Editing a nanobody against the lectin domain of a worm glycosyltransferase

The target is the ricin B-type lectin domain of polypeptide N-acetylgalactosaminyltransferase 5 from Caenorhabditis elegans.

Target sequence: AKGEVRNSAVQPARCLDCMVGRHEKNRPVGTYQCHGQGGNQYWMLSKDGEIRRDESCVDYAGSDVMVFPCHGMKGNQEWRYNHDTGRLQHAVSQKCLGMTKDGAKLEMVACQYDDPYQHWKFK

Starting nanobody, numbered sequentially along the chain: EVQLVESGGGLVQAGGSLRLSCAASGFTISGFIGTWYRQAPGKEREWVAAISPGGTTKYADSVKGRFTISRDNSKNTVYLQMNSLKPEDTAVYYCNVTPYYLTSGRYGYWGQGTQVTVSS

Structure prediction before any mutation:
Amino acid sequence: AKGEVRNSAVQPARCLDCMVGRHEKNRPVGTYQCHGQGGNQYWMLSKDGEIRRDESCVDYAGSDVMVFPCHGMKGNQEWRYNHDTGRLQHAVSQKCLGMTKDGAKLEMVACQYDDPYQHWKFK
Amino acid sequence: EVQLVESGGGLVQAGGSLRLSCAASGFTISGFIGTWYRQAPGKEREWVAAISPGGTTKYADSVKGRFTISRDNSKNTVYLQMNSLKPEDTAVYYCNVTPYYLTSGRYGYWGQGTQVTVSS
């Protein structure tokens, strides 16, 4: 899967966004209005379960959801995407990627099948 | 204070060897993945090798058979042994350590890099 990682639980839709230029290495990942122009909102789900942009990977070690360099060893950079439910489950913690009700922030939450704030679509 | 410092870089002839060290202070690397990256002038940063807390290793194809990543937790250090060096290995080499396990409040750390120059 590749493209924007979109959440339509609020309008306009929010996209996973690294919030900084490519040279910033240890920053929280956030949400921003989807703009459809690639850049900080273009991600790929790799065969190792990485949500990655070049050599930068979405990583969750128990605090903020971060962009870290991809290390290729899975761990806190492994995500499992369910195409039917749109959930992105963090393998180590077993929590799911969610968005706050106002759409302003990411949060890691208990996976819930019918929660639109945990529904992400690669587009 | 937390630091991660690379050392061991330098100028070396093609075919030669260097051993890079990445020493941590202010925290313990035993639960971290150690990773080496390199960046040549005008090029994007390239992943080189990684080692898990348990000692499992992975390498980029361009360095397999020539480079060996290792760790010594008693010395709080990650190493990169570079053999059969080629001019295309010339780059600034960066060490990164990243939590492998869930941890409260911990982040990854970068060193400042060490220059490796391989002359023909």

All structures and outcomes here come from computer predictions, and none has been measured.

The first design is Ser52Ala + Tyr100His. The nanobody's Ser52, in CDR2, grazes target Met73, and Tyr100, in CDR3, rests against target Gly75. What the pair does, basically, is cut predicted binding sharply, so the starting nanobody remains the incumbent. No reliable placement emerges. Histidine's smaller, more polar ring may cover the target's backbone poorly, though the serine could matter too.

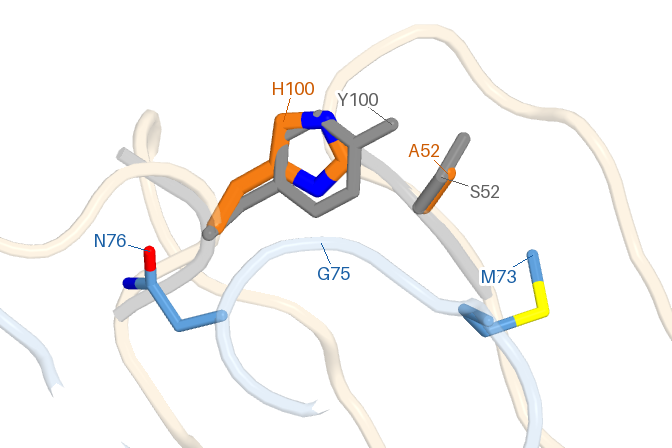
Tyr100His + Ser52Ala overlaid on the earlier pose near target Met73, Gly75 and Asn76, with old side chains gray, new ones orange and target residues blue. Only one of the repeated predictions is pictured each time, with dashes for its possible hydrogen bonds; the description keeps to bonds found in a majority of the models.

Next is Gly105Ile + Tyr107Val, both in CDR3. Gly105 just reaches target Ser63, while Tyr107 lies against target Met66 and Phe68. With these edits present, predicted binding appears diminished, and the incumbent stays. The binding geometry becomes uncertain. Valine may be too short to replace the ring, or isoleucine may restrict a loop that needs glycine's flexibility.

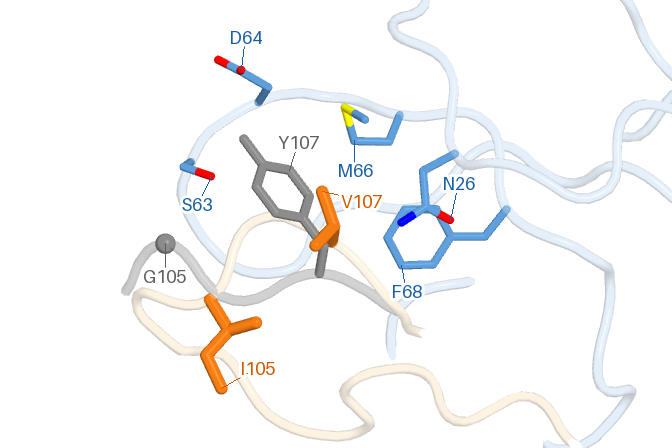
Tyr107Val + Gly105Ile, with target Ser63, Met66 and Phe68.

Let's talk about Lys58Met + Tyr100Ser. Lys58, in CDR2, hydrogen-bonds to the backbone of target Gly72 and leans on Met73, while Tyr100 covers target Gly75. The pair badly hurts predicted binding and is dropped. The model cannot dock it convincingly, perhaps because methionine lacks lysine's hydrogen-bonding amine and serine offers little of tyrosine's surface.

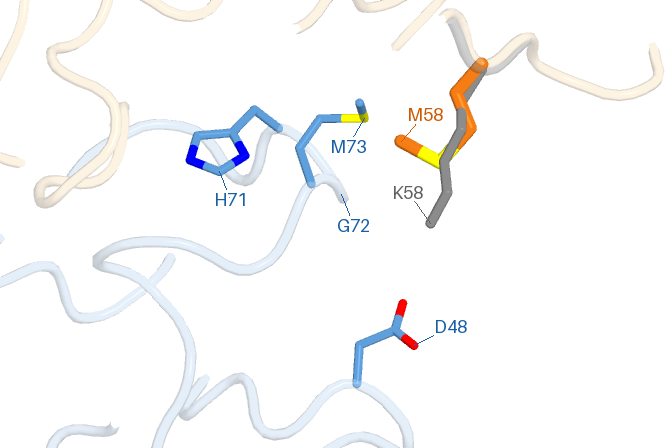
Lys58Met overlaid on the earlier pose, beside target Asp48, Gly72 and Met73.

Tyr100Thr + Tyr101Met replaces neighboring CDR3 rings, the first touching target Gly75 and the second bonding through its backbone to target Asn76. For predicted binding, this is very harmful, and the incumbent holds. No clear docking position remains. Methionine could in principle make the same backbone bond, so the rings may matter for packing or for shaping the loop.

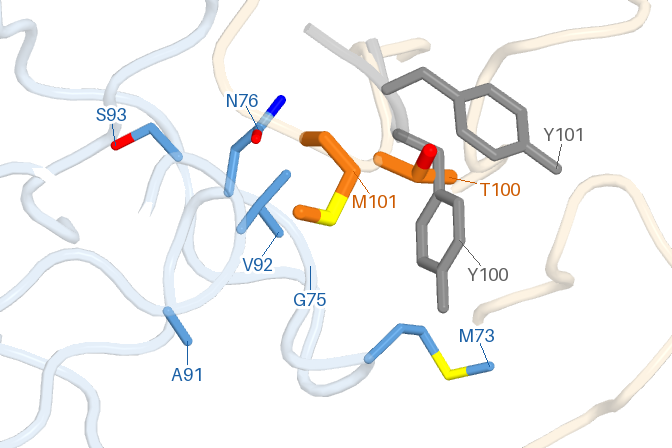
Tyr100Thr + Tyr101Met overlaid on the earlier pose, near target Gly75, Asn76 and Val92.

In Thr56Val + Tyr101Ser, the CDR2 threonine being replaced contacts target Met73, and the tyrosine makes that backbone bond to target Asn76. From what the model says, the pair likely weakens binding a great deal, and it is set aside. Its placement is unresolved. Valine is about threonine's size and should suit a methionine neighbor, so suspicion falls more on losing Tyr101.

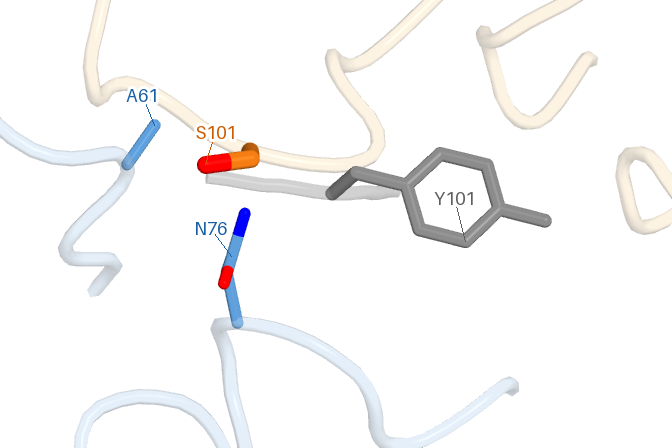
Tyr101Ser overlaid on the earlier pose, near target Ala61 and Asn76.

Now comes Tyr107Phe + Gly108Ala in CDR3, where Tyr107 meets target Met66 and Phe68, and Gly108 brushes target Asn26 and Phe68. This variant's predicted binding is stronger than the incumbent's, so it takes over.

Phe107 now lies against target Asn26, while Ala108 presses on target Phe68 and makes a backbone hydrogen bond to Asn26. The nanobody's Arg106 gains contact and a hydrogen bond with target Ser63, although the backbone bonds from Tyr101 to target Asn76 and from Thr103 to target Ala61 disappear. Alanine may steady the loop while adding a little nonpolar surface, but its share cannot be separated from phenylalanine's.

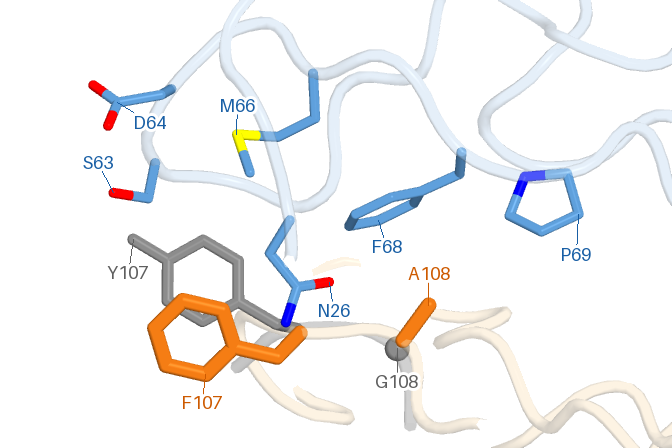
Tyr107Phe + Gly108Ala, with target Asn26, Ser63, Met66 and Phe68.

The next design is Ile33Thr + Tyr100Phe. Ile33, in CDR1, sits against target His71 and Met73, and Tyr100 now bonds through its backbone to target Asn76. What these edits do is greatly reduce predicted binding, and neither is kept. The complex has no dependable arrangement. Threonine may be too polar beside the methionine, or tyrosine may need its hydroxyl as well as its ring.

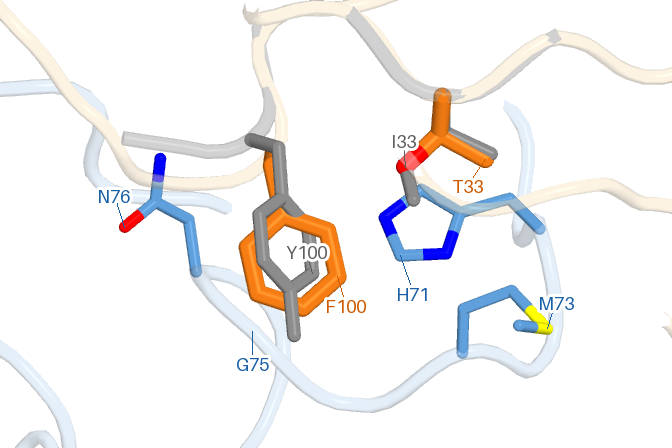
Tyr100Phe + Ile33Thr overlaid on the earlier pose, with target His71, Met73 and Asn76.

Ile33Val + Thr98Val alters the CDR1 contact with target His71 and Met73, along with a CDR3 threonine touching target Phe68 and His71. In the presence of both edits, predicted binding appears enhanced, and this becomes the incumbent.

Both valines keep their predecessors' partners. The nanobody's Tyr100 gains contact with target His71 and a hydrogen bond to the Met73 backbone. Ser52 takes over from Ala50 and Thr56 against target Met73, and framework Trp47 loses its bond to the target's His71 backbone. Val98 swaps a hydroxyl for a methyl, which plausibly suits the two neighboring rings, and the shorter Val33 may let Tyr100 settle closer. Either or both could account for the gain.

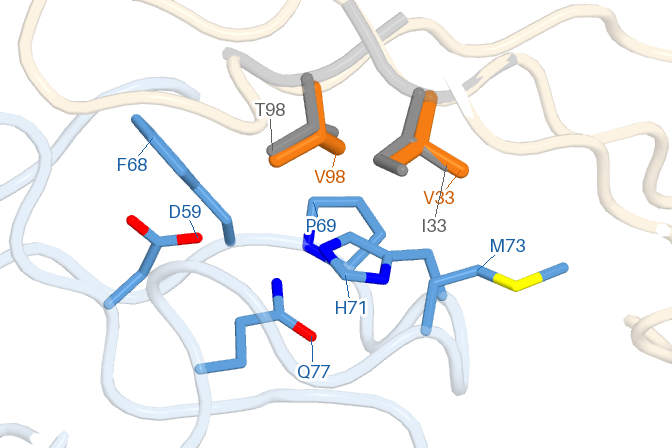
Thr98Val + Ile33Val, with target Phe68, His71 and Met73.

Consider Asn96Arg + Tyr100Gly. Asn96, at the base of CDR3, touches target Pro69. Tyr100 by now spans target His71, Met73 and Gly75, with hydrogen bonds to Met73 and Asn76. The pair severely hurts predicted binding, leaving the incumbent in place. The model settles on no orientation. Glycine removes a well-connected ring, and a long, charged arginine may fit poorly against the proline.

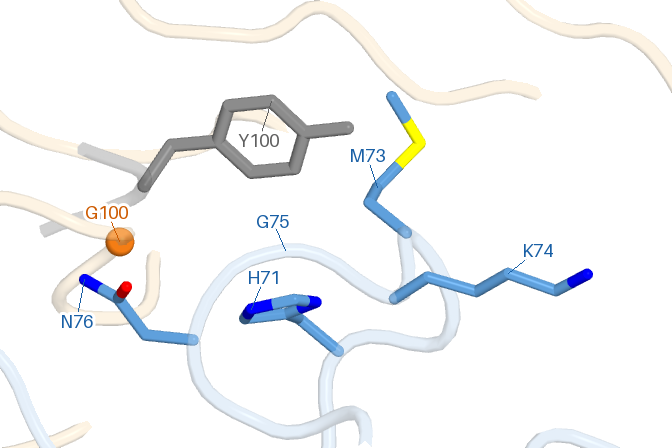
Tyr100Gly, with target His71, Met73, Gly75 and Asn76.

Tyr100His + Tyr101Arg changes the same ring and its neighbor, whose backbone again bonds to target Asn76 in the incumbent. For predicted binding, the combination is highly damaging and is discarded. No trustworthy complex results. Histidine probably cannot match the reach of tyrosine's hydroxyl to the target's Met73 backbone, and arginine puts a flexible, charged chain in place of a ring.

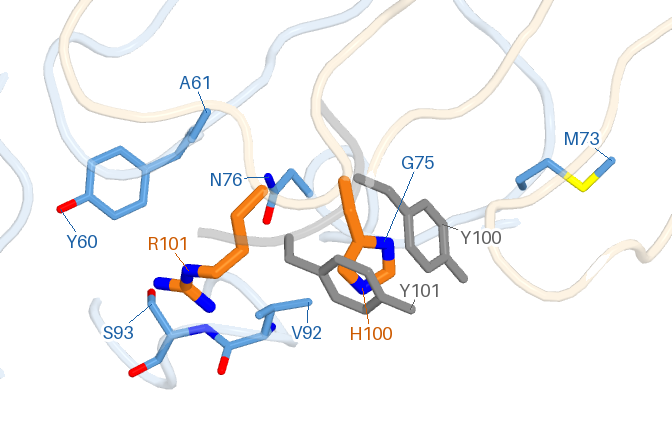
Tyr100His + Tyr101Arg overlaid on the earlier pose, near target Met73, Gly75 and Asn76.

With Tyr101Pro + Leu102Gly, the residues replaced are the tyrosine bonded to target Asn76 and a CDR3 leucine nestled among target Tyr60, Ala61, Val92 and Ser93. The model suggests much weaker binding, so the incumbent stands. Docking is ill defined. Proline constrains the backbone and lacks an amide hydrogen, while glycine would leave a largely hydrophobic patch uncovered.

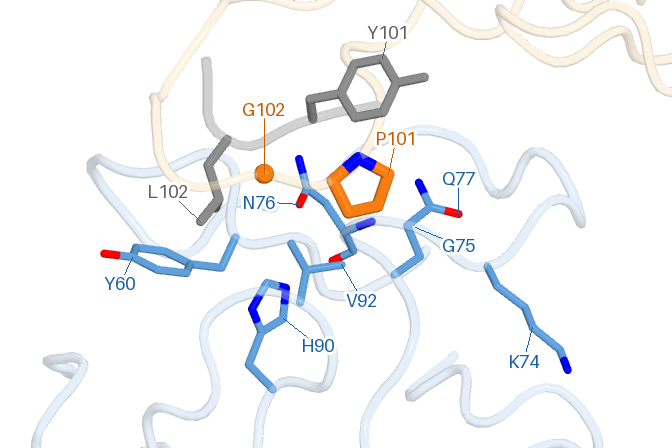
Leu102Gly + Tyr101Pro overlaid on the earlier pose, near target Tyr60, Asn76 and Val92.

Val33Ile + Phe107Tyr restores two starting residues, where Val33 touches target His71 and Met73 and Phe107 touches target Asn26. Binding of this variant is computed to be weaker than the incumbent's, so Val33 and Phe107 stay.

The restored residues keep those partners, but Tyr100 loses its contact with target His71 and its bond to the Met73 backbone. The nanobody's Trp47, Ala50 and Thr56 regain their old contacts, and Ser52 lets go of target Met73. This mirrors the shift seen when Val33 arrived, suggesting that the smaller residue helps seat Tyr100, though the hydroxyl at 107 may also contribute.

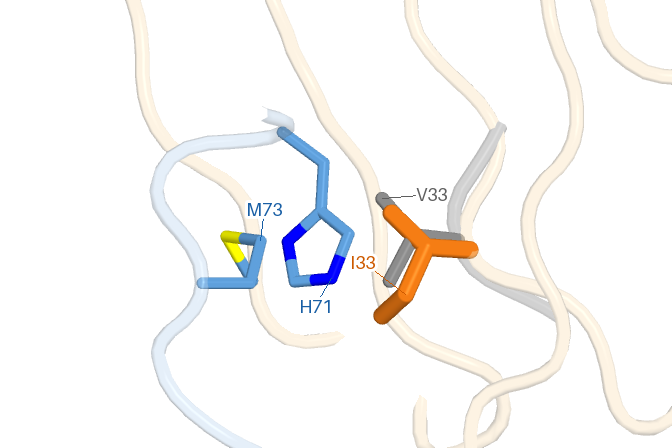
Val33Ile, with target His71 and Met73.

Next, Val98Leu + Leu102Gly replaces the valine against target Phe68 and His71 and the leucine on the target's Tyr60 and Val92 patch. What this does is lower predicted binding steeply, and it goes no further. The model finds no convincing fit. One edit may crowd a snug site while the other empties one.

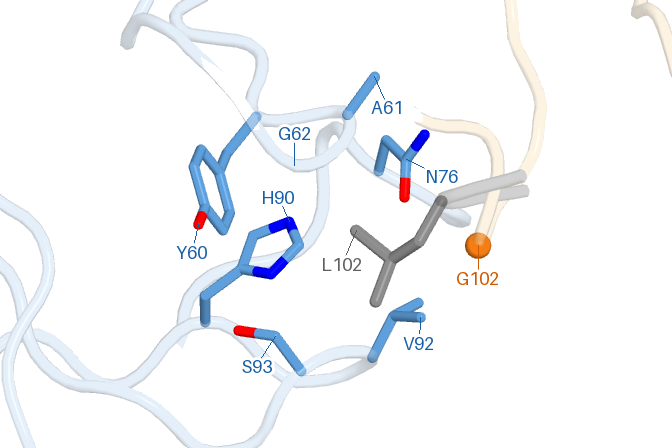
Leu102Gly, with target Tyr60, Ala61, Val92 and Ser93.

Pro99Glu + Phe107Trp involves two CDR3 residues, the proline resting on target Phe68 and the phenylalanine on target Asn26. With this pair, predicted binding appears greatly diminished, and the incumbent is unchanged. Glu99 only skims target Asp59 and Asn76, and Trp107 hardly reaches target Phe68. Added contacts from the nanobody's Tyr37, Trp47 and Ala50 do not compensate. Losing proline probably loosens the loop, glutamate brings like charge toward Asp59, and tryptophan may be too bulky.

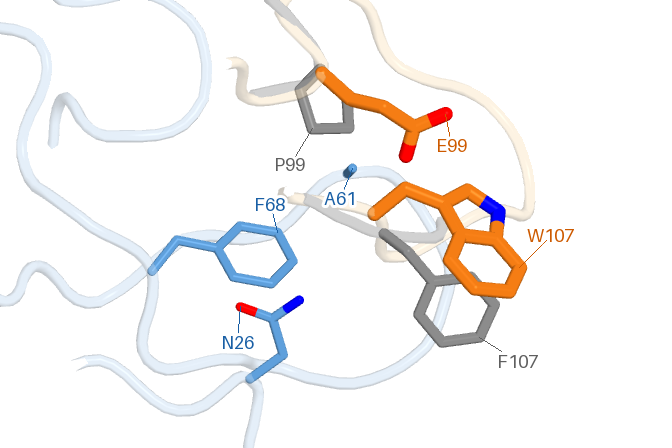
Pro99Glu + Phe107Trp, with target Asn26, Ala61 and Phe68.

Let's turn to Ser52Ile + Pro99Asn, where the serine contacts target Met73 and the proline contacts target Phe68. The pair hurts predicted binding and is not kept. Ile52 still meets target Met73, but Asn99 only brushes target Asn76. Leu102 loses target Tyr60 and Phe107 loses target Asn26, while Trp47, Ala50 and Thr103 recover earlier contacts. Changes so far along CDR3 fit the idea that proline holds the loop's shape.

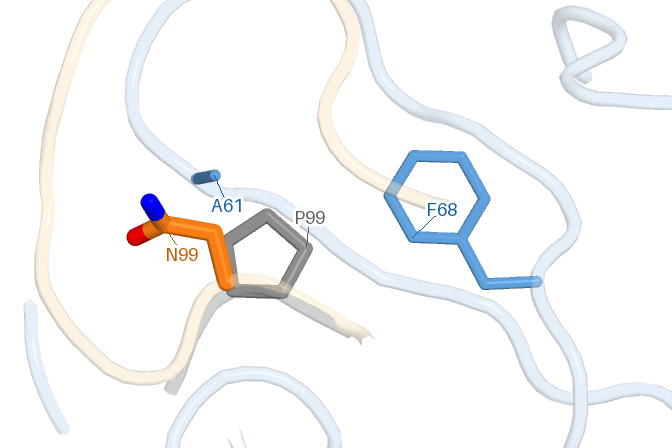
Pro99Asn, with target Ala61 and Phe68.

In Tyr101Asn + Gly105Lys, the tyrosine provides the backbone bond to target Asn76, and the glycine lightly touches target Ala61. For predicted binding, the edits are very detrimental, and both are dropped. Neither new residue keeps a consistent contact. The nanobody's Tyr37, Pro99 and Tyr100 also lose target Pro69, Phe68 and His71, respectively. Such widespread loss suggests a displaced or reshaped loop, which either edit could cause.

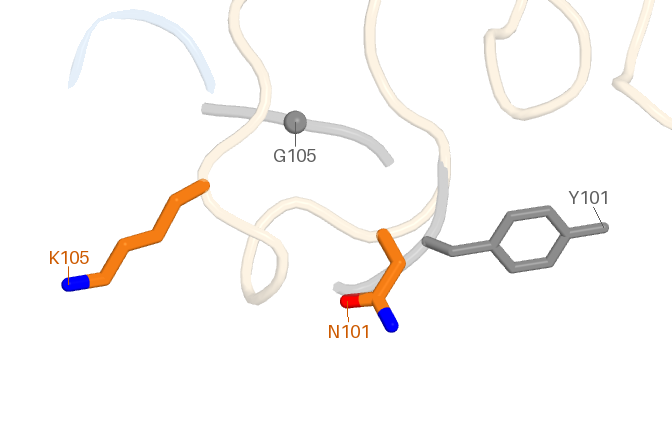
Tyr101Asn + Gly105Lys, with the old binder overlaid on the new pose and no target residue near enough to draw.

Val98Leu + Leu102Phe enlarges two hydrophobic residues, one facing target Phe68 and His71, the other target Tyr60, Ala61, Val92 and Ser93. According to the model, binding likely falls a long way, so the incumbent remains. No well-defined complex appears. Both sites may have tight size limits, but since this design shares Leu98 with the earlier Gly102 variant, that leucine alone could explain both results.

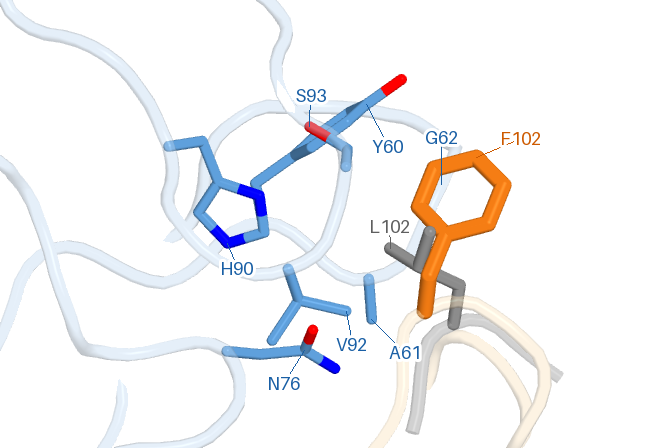
Leu102Phe, with target Tyr60, Ala61, Val92 and Ser93.

Then there is Val33Met + Ala108Asn. Val33 touches target His71 and Met73, while Ala108 contacts target Phe68 and bonds through its backbone to Asn26. This variant's predicted binding is far weaker than the incumbent's, and it is rejected. Met33 keeps both partners, and Asn108 keeps target Phe68 but loses the Asn26 bond. Val98 slips off target His71 and Pro99 off Phe68, and gains that include a salt bridge from Arg106 to target Asp64 do not make up the difference. The larger side chains probably disturb the close packing.

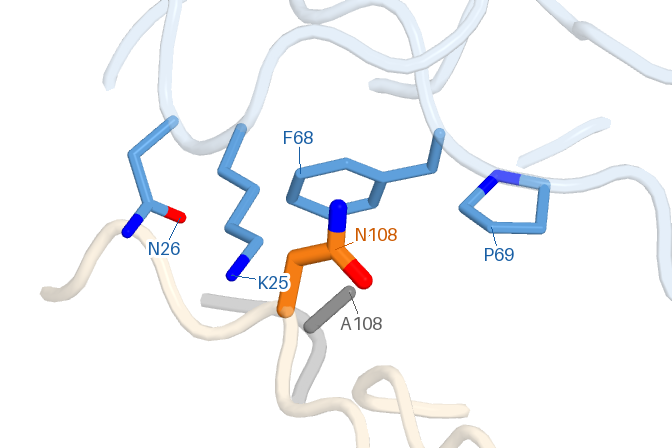
Ala108Asn, with target Lys25, Asn26, Phe68 and Pro69.

The best design overall carries Ile33Val + Thr98Val + Tyr107Phe + Gly108Ala. It is predicted to bind far better than the starting nanobody, although its modelled interface is only moderately certain.

Final sequence: EVQLVESGGGLVQAGGSLRLSCAASGFTISGFVGTWYRQAPGKEREWVAAISPGGTTKYADSVKGRFTISRDNSKNTVYLQMNSLKPEDTAVYYCNVVPYYLTSGRFAYWGQGTQVTVSS

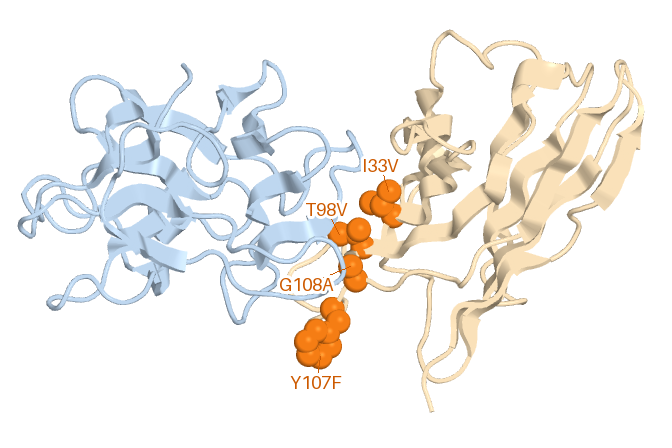
The whole final complex, with the target pale blue, the nanobody pale orange and side chains that differ from the start as orange spheres.

The predictions favor compact, nonpolar side chains along the target's stretch from Phe68 to Met73: valine at nanobody positions 33 and 98, proline at 99 and alanine at 108, with Phe107 against target Asn26. They also favor keeping Tyr100, which covers target His71, Met73 and Gly75 and bonds to the Met73 backbone, Tyr101 beside target Asn76, and Leu102 on the target's Tyr60 and Val92 patch. Around this core, the nanobody's Tyr37, Asn96 and Trp110 meet target Pro69, and Lys58 supplies a salt bridge to target Asp48 and a hydrogen bond to the Gly72 backbone.

The changes to avoid, on these predictions, are replacing any of residues 99 to 102, enlarging 33, 98 or 108, putting threonine at 33, and swapping Gly105 for something bulky. Every edit was tested with a partner, so these preferences are inferred from pairs, and the most consistent is to keep the tyrosines at 100 and 101.